User: What surface does this nanobody cover on its target, a DUF2203 family protein from Chloroflexota?

Target: MERRQFTLDEANALVPWLEETFQRLANMRREQTDAQSRLDELLEHRGSNGSSSSNETMQQAQGNVDRLARLMEEGFQDILAEGIIVRDVATGLVDFPSQREGREVFLCWIRGEEPIDFWHETNRGFAHRQPL

Starting nanobody: QVQLVESGGGLVQAGGTLKLSCAASGSISGILIMAWYRQAPGKQRELVASITFFLLTNYADSVKGRFTISKDNAENTLYLRMNSLKPEDTAVYYCKAQKDGYPDEYDYWGQGTQVTVSS

This is the structural model for those sequences.
């Protein structure tokens, strides 16, 4: 078996943690967007050539964007490390590989749902999910 | 299915600047990594730069400090700003998108855009 197979109970046990993780990712993405906007403003208002104070402020803004990128990647990798497939980071859509009637399917969860109530075939997606 | 369309290539003198764009469309939900590759005549395709959904970047040593990869997540457009261009940068530049998924959702490639740097 190439990847972890989840029971419904195992997947449900991870839902609170997924909710927390996606909330942290969403918060950091918002913070990163703000940091990127600050950097863009500083680059647009570069009037004098390379004053030391202006360069240091731009370096700090860039540093914030980079730091948040690393933190978000770490959180994302924690999800992947459990064997969970992330279909859409922005919406918090994931699939859990599982077994149903002797074949592999995906238990389907999107942020805001509790408990996991849906599944779909491995060659289908969210729009074709079926009740458990 | 993801469709990738590159633009911005052309002829430029050494020391010059170009900005490449790659517009992504179709089933773009879940793209986790985008990248620029290049292939010079008679050479293997090589990674130039990559960027994750979270804007974490990586660069080939040969372009580090000269090229900048960036991504507009709202417009699903990948950019490569190329400064201090050298004749050795002459190649067809390809955009690549990767999804995390099963075997049928691997890599997607654009058709490429030619960059020619004259000495």

Reply: It covers a helical face bearing the target's Arg29, Gln32, Glu73 and Phe76, and the adjoining strand and loop from Ile85 to Val89. Numbering is sequential along each chain, with no antibody scheme. All structures and binding effects here are computed, not measured.

User: Each design mutates the parent sequence, the best nanobody so far. What does G30N/F53Y do?

Reply: It is predicted to be neutral, so the parent stays. In CDR1, Asn30 hydrogen-bonds to the backbone of target Arg87, which glycine only grazed. In CDR2, Tyr53 keeps phenylalanine's contacts with target Arg29 and Val89 and adds a hydrogen bond to Arg29. The new bonds may merely replace bonds to water.

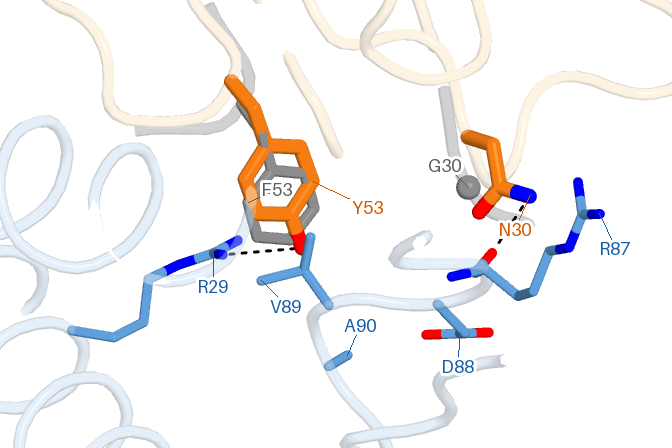
F53Y and G30N near target Arg29, Arg87 and Val89, with old side chains gray, new ones orange and target residues blue. Here and below, any dashes link polar atoms that lie close in one sampled model; the text goes by what most predictions agree on, which may be fewer bonds.

User: What about T52I/Y102G?

Reply: It scores far below the parent, with no reliable binding arrangement. Isoleucine removes the Thr52 hydroxyl near target Glu73, and glycine removes the CDR3 ring resting on target Ile85. Either loss could matter.

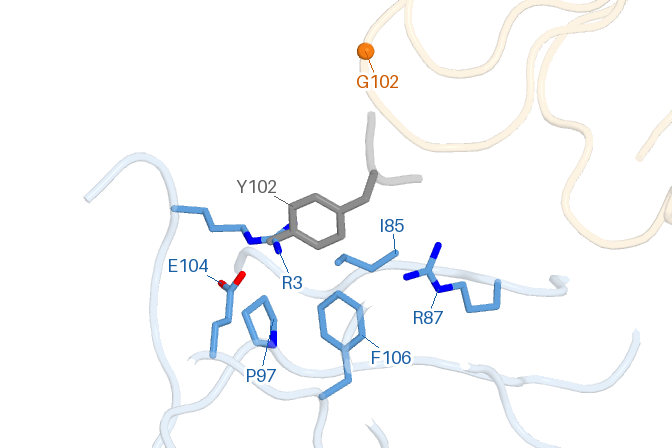
Y102G, laid onto the parent's pose, near target Ile85 and Arg87.

User: And F54M/G101R?

Reply: The pair is predicted to diminish binding sharply, and no dependable complex emerges. The binder's Phe54 sits among target Leu25, Met72, Phe76 and Val89, a hydrophobic pocket that flexible methionine may fill less well. Arg101 also brings positive charge near target Arg87.

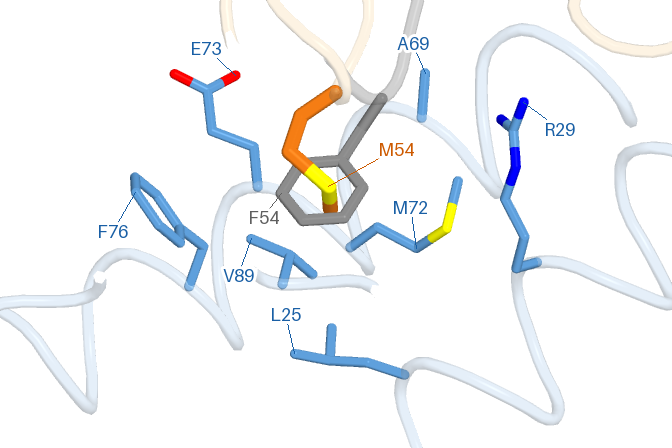
F54M among target Leu25, Met72, Phe76 and Val89.

User: How does G30K/L32V/F54S fare?

Reply: It is predicted to be strongly deleterious, leaving the binder's placement uncertain. Serine would leave the Phe54 pocket mostly empty, valine shortens the side chain touching target Phe76, and Lys30 adds charge near target Arg87. Their effects cannot be separated.

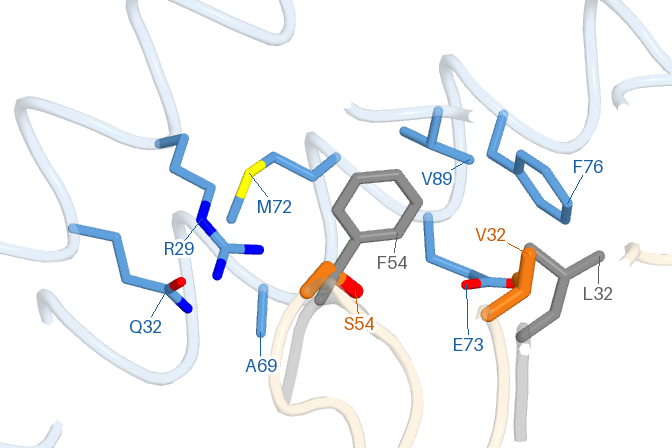
F54S and L32V near target Met72, Glu73 and Phe76.

User: What happens with T52H/F54T/Y102D?

Reply: The modelled interface deteriorates severely, too far to trust any contacts. Small, polar side chains replace the rings that met target Phe76 and Ile85, probably sacrificing hydrophobic burial, while histidine adds bulk near target Glu73.

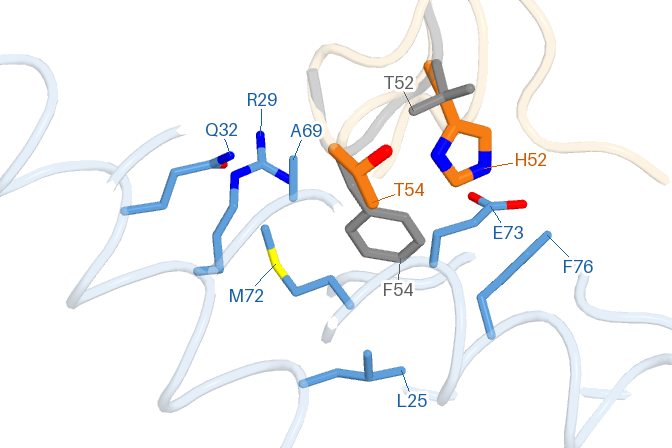
F54T and T52H near target Met72, Glu73 and Phe76.

User: What about F53G/L55N/Y102L?

Reply: This design scores far below the parent and finds no convincing position. Phe54 remains, but its neighbors lose the ring against target Arg29 and Val89 and the leucine against target Gln32, while the ring on target Ile85 also goes. Phe54 alone apparently cannot hold the interface.

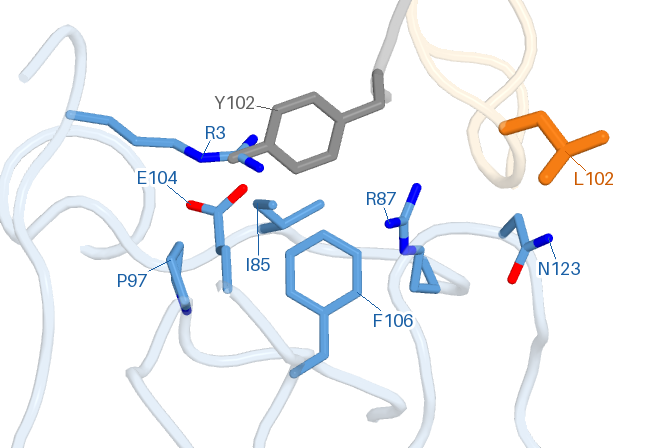
Y102L, laid onto the parent's pose, near target Ile85 and Arg87.

User: And G30N/L32Y/F53Y?

Reply: It is predicted to boost binding and becomes the parent. Tyr32 in CDR1 keeps leucine's contact with target Phe76 and adds hydrogen bonds to target Glu73 and Gln77. Tyr53 makes a backbone hydrogen bond with target Arg29, though the binder's Ser29 loses its bond to target Asp88. Since G30N/F53Y was neutral, L32Y makes the difference here, probably because tyrosine suits both a hydrophobic patch and its polar rim.

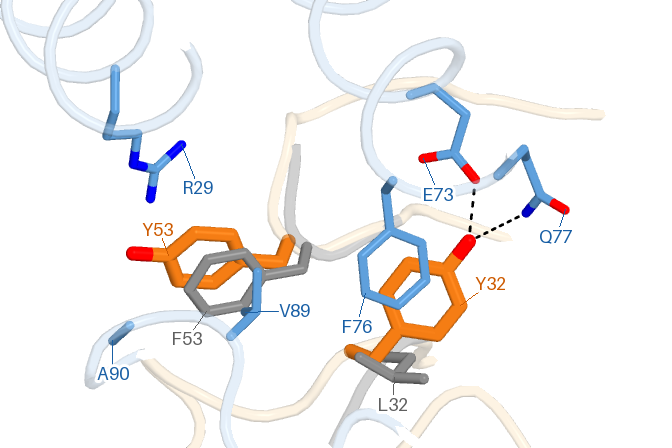
F53Y and L32Y near target Arg29, Glu73, Phe76 and Gln77.

User: What does T57K/D100L do?

Reply: It is predicted to be beneficial, and both mutations carry forward. In CDR3, Asp100 gives up a salt bridge with target Arg87, and leucine instead nestles against target Phe76 and Val86. Burying nonpolar surface may be worth more than that charge pair. Position 57 has no consistent target contact before or after, but a contribution from lysine cannot be excluded.

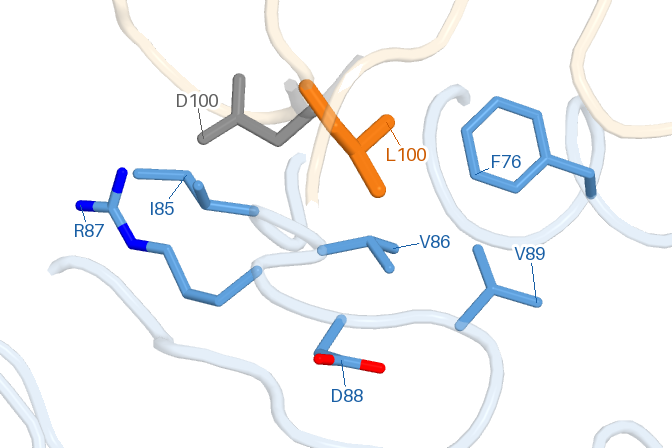
D100L near target Phe76, Val86 and Arg87.

User: How does G101P fare?

Reply: It scores above the parent and replaces it. Proline keeps glycine's backbone hydrogen bond to target Arg87. The binder's Leu100 gains contact with that arginine, while its Tyr32 packs less against target Glu73. Proline plausibly stiffens CDR3 in a shape that fits the strand.

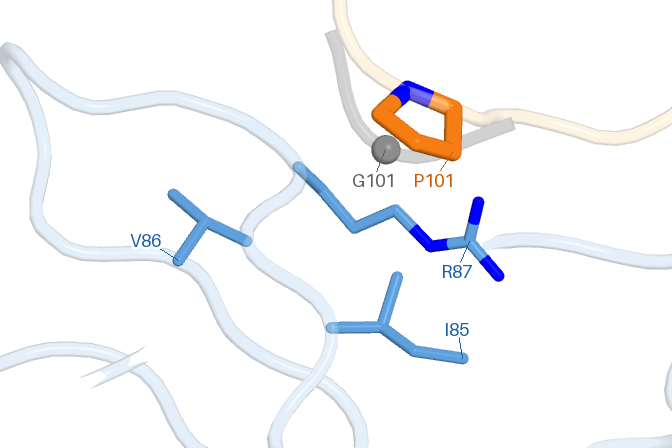
G101P beside target Ile85, Val86 and Arg87.

User: What happens with Y32D/Y53E?

Reply: The modelled interface deteriorates, so the parent stays. Asp32 loses tyrosine's hydrogen bond to target Glu73 and hardly reaches target Phe76. Glu53 forms a salt bridge with target Arg29 but gives up the ring's packing against Arg29 and Val89. The charge pair seems not to repay the lost aromatic contacts.

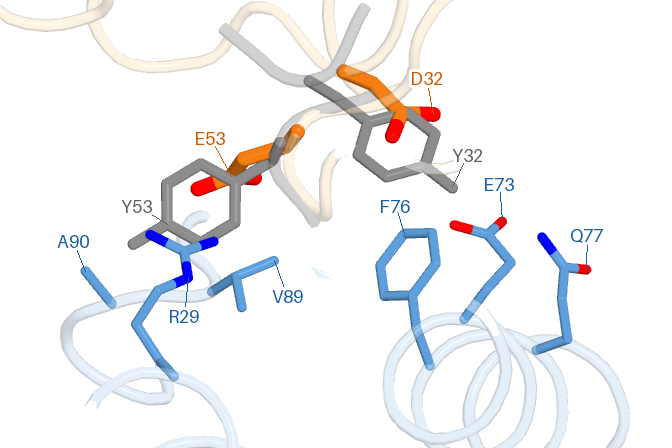
Y53E and Y32D near target Arg29, Glu73, Phe76 and Val89.

User: And Y53D/F54Q/L100K?

Reply: This combination is predicted to be strongly deleterious, with no trustworthy complex. Side chains that covered target Phe76 and Val89 become polar or charged, and would probably be costly to bury there. Lys100 may also repel target Arg87.

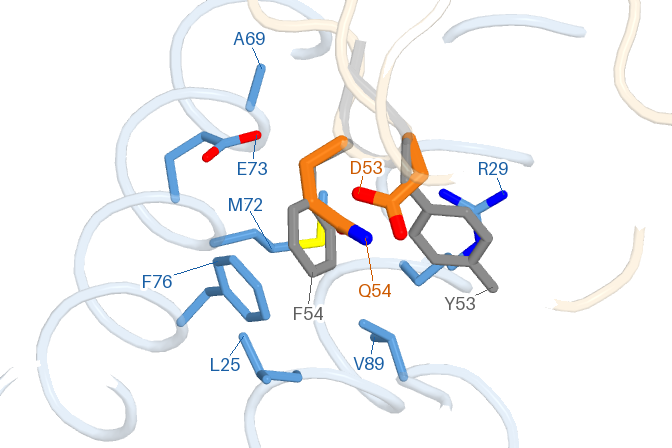
F54Q and Y53D, laid onto the parent's pose, near target Arg29, Phe76 and Val89.

User: What about L100Y/P101W?

Reply: It is predicted to diminish binding. Tyr100 still touches target Phe76, Arg87 and Asp88, but trades Val86 for Val89. Trp101 reaches target Leu80 and Ile85, yet lacks proline's backbone hydrogen bond to Arg87. The larger rings may disturb the loop's fit along the strand.

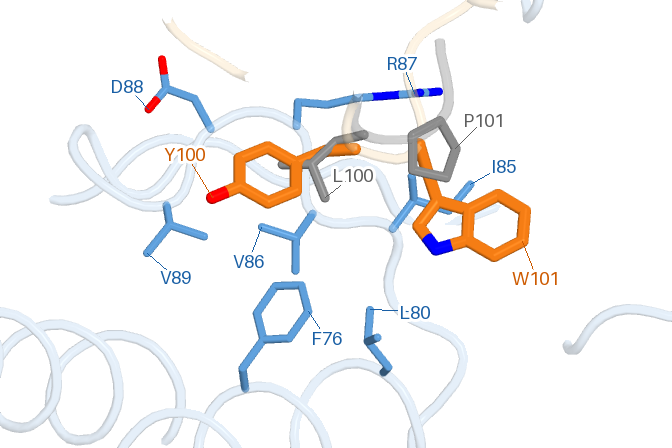
L100Y and P101W near target Phe76, Leu80, Ile85 and Arg87.

User: What does F54Y/L55S/Y102W do?

Reply: It scores about level with the parent, which is kept. Tyr54 retains the contacts with target Met72 and Phe76 and the backbone hydrogen bond to Gln32, gaining Leu25 but losing Glu73 and Val89. Ser55 only brushes target Gln32, where leucine packed. Trp102 adds a hydrogen bond to the backbone of target Arg87 and touches Leu93. Gains and losses may cancel.

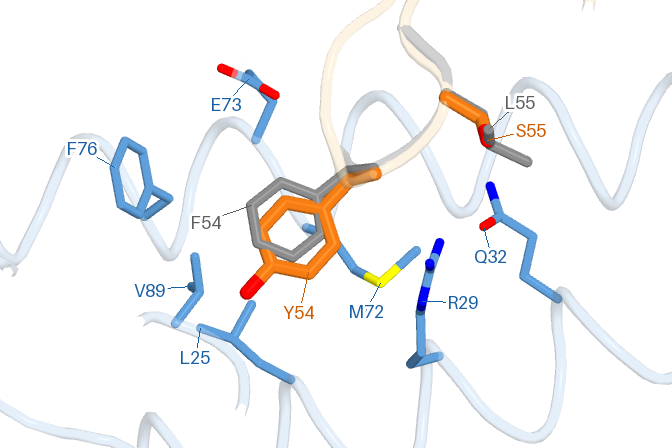
F54Y and L55S near target Leu25, Gln32, Met72 and Phe76.

User: How does F54N/L100R fare?

Reply: It scores far below the parent, and the binding arrangement becomes unreliable. Both original side chains touch target Phe76. Asparagine offers little nonpolar surface in that pocket, and arginine puts like charge beside target Arg87, so either could be responsible.

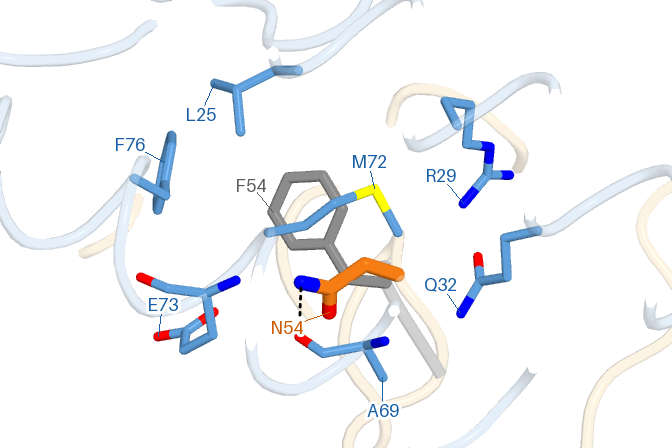
F54N near target Leu25, Met72 and Phe76.

User: What happens with L55I/L56N/P101D?

Reply: The modelled interface deteriorates sharply. Ile55 keeps contact with target Gln32 and adds Val65, but Asn56 loses leucine's packing against target Glu73, and the binder's Thr52 loses its hydrogen bond there. Asp101 swaps proline's backbone bond to target Arg87 for a salt bridge, while the binder's Tyr102 gains a backbone bond to it. Lost packing and a looser CDR3 may contribute, though the contacts do not fully explain so large a drop.

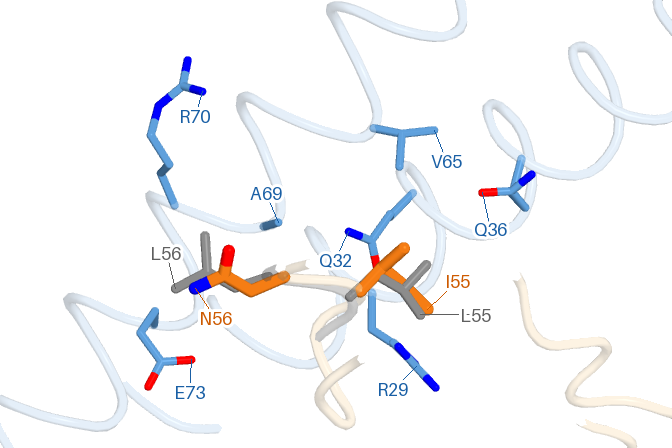
L55I and L56N near target Gln32, Val65, Ala69 and Glu73.

User: Which design is best overall?

Reply: The one carrying G30N/L32Y/F53Y/T57K/D100L/G101P, which scores far above the start and has a confidently modelled interface.

Final nanobody: QVQLVESGGGLVQAGGTLKLSCAASGSISNIYIMAWYRQAPGKQRELVASITYFLLKNYADSVKGRFTISKDNAENTLYLRMNSLKPEDTAVYYCKAQKLPYPDEYDYWGQGTQVTVSS

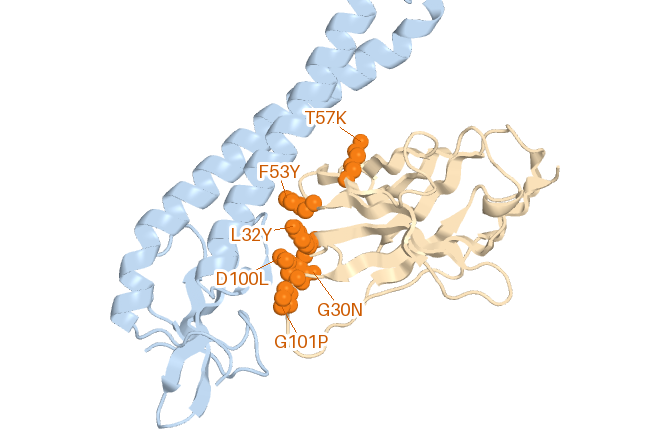
The final complex, with the target pale blue, the binder pale orange and side chains that differ from the start as orange spheres.

User: What does this target want from a binder?

Reply: The predictions favor surrounding target Phe76 with an aromatic ring at binder position 54, leucine at 100 and tyrosine at 32, whose hydroxyl can also reach target Glu73. They favor another ring at 53, against target Arg29 and Val89, and proline at 101, keeping the backbone bond to target Arg87. Thr52 and Leu56 by target Glu73, and an aromatic at 102, look worth keeping, although none is tested alone.

They disfavor nonaromatic residues at 54, positive charge at 100 or 101, extra bulk at both together, and trading packing for salt bridges with the target's arginines. Those warnings are inferences from designs with several mutations at once.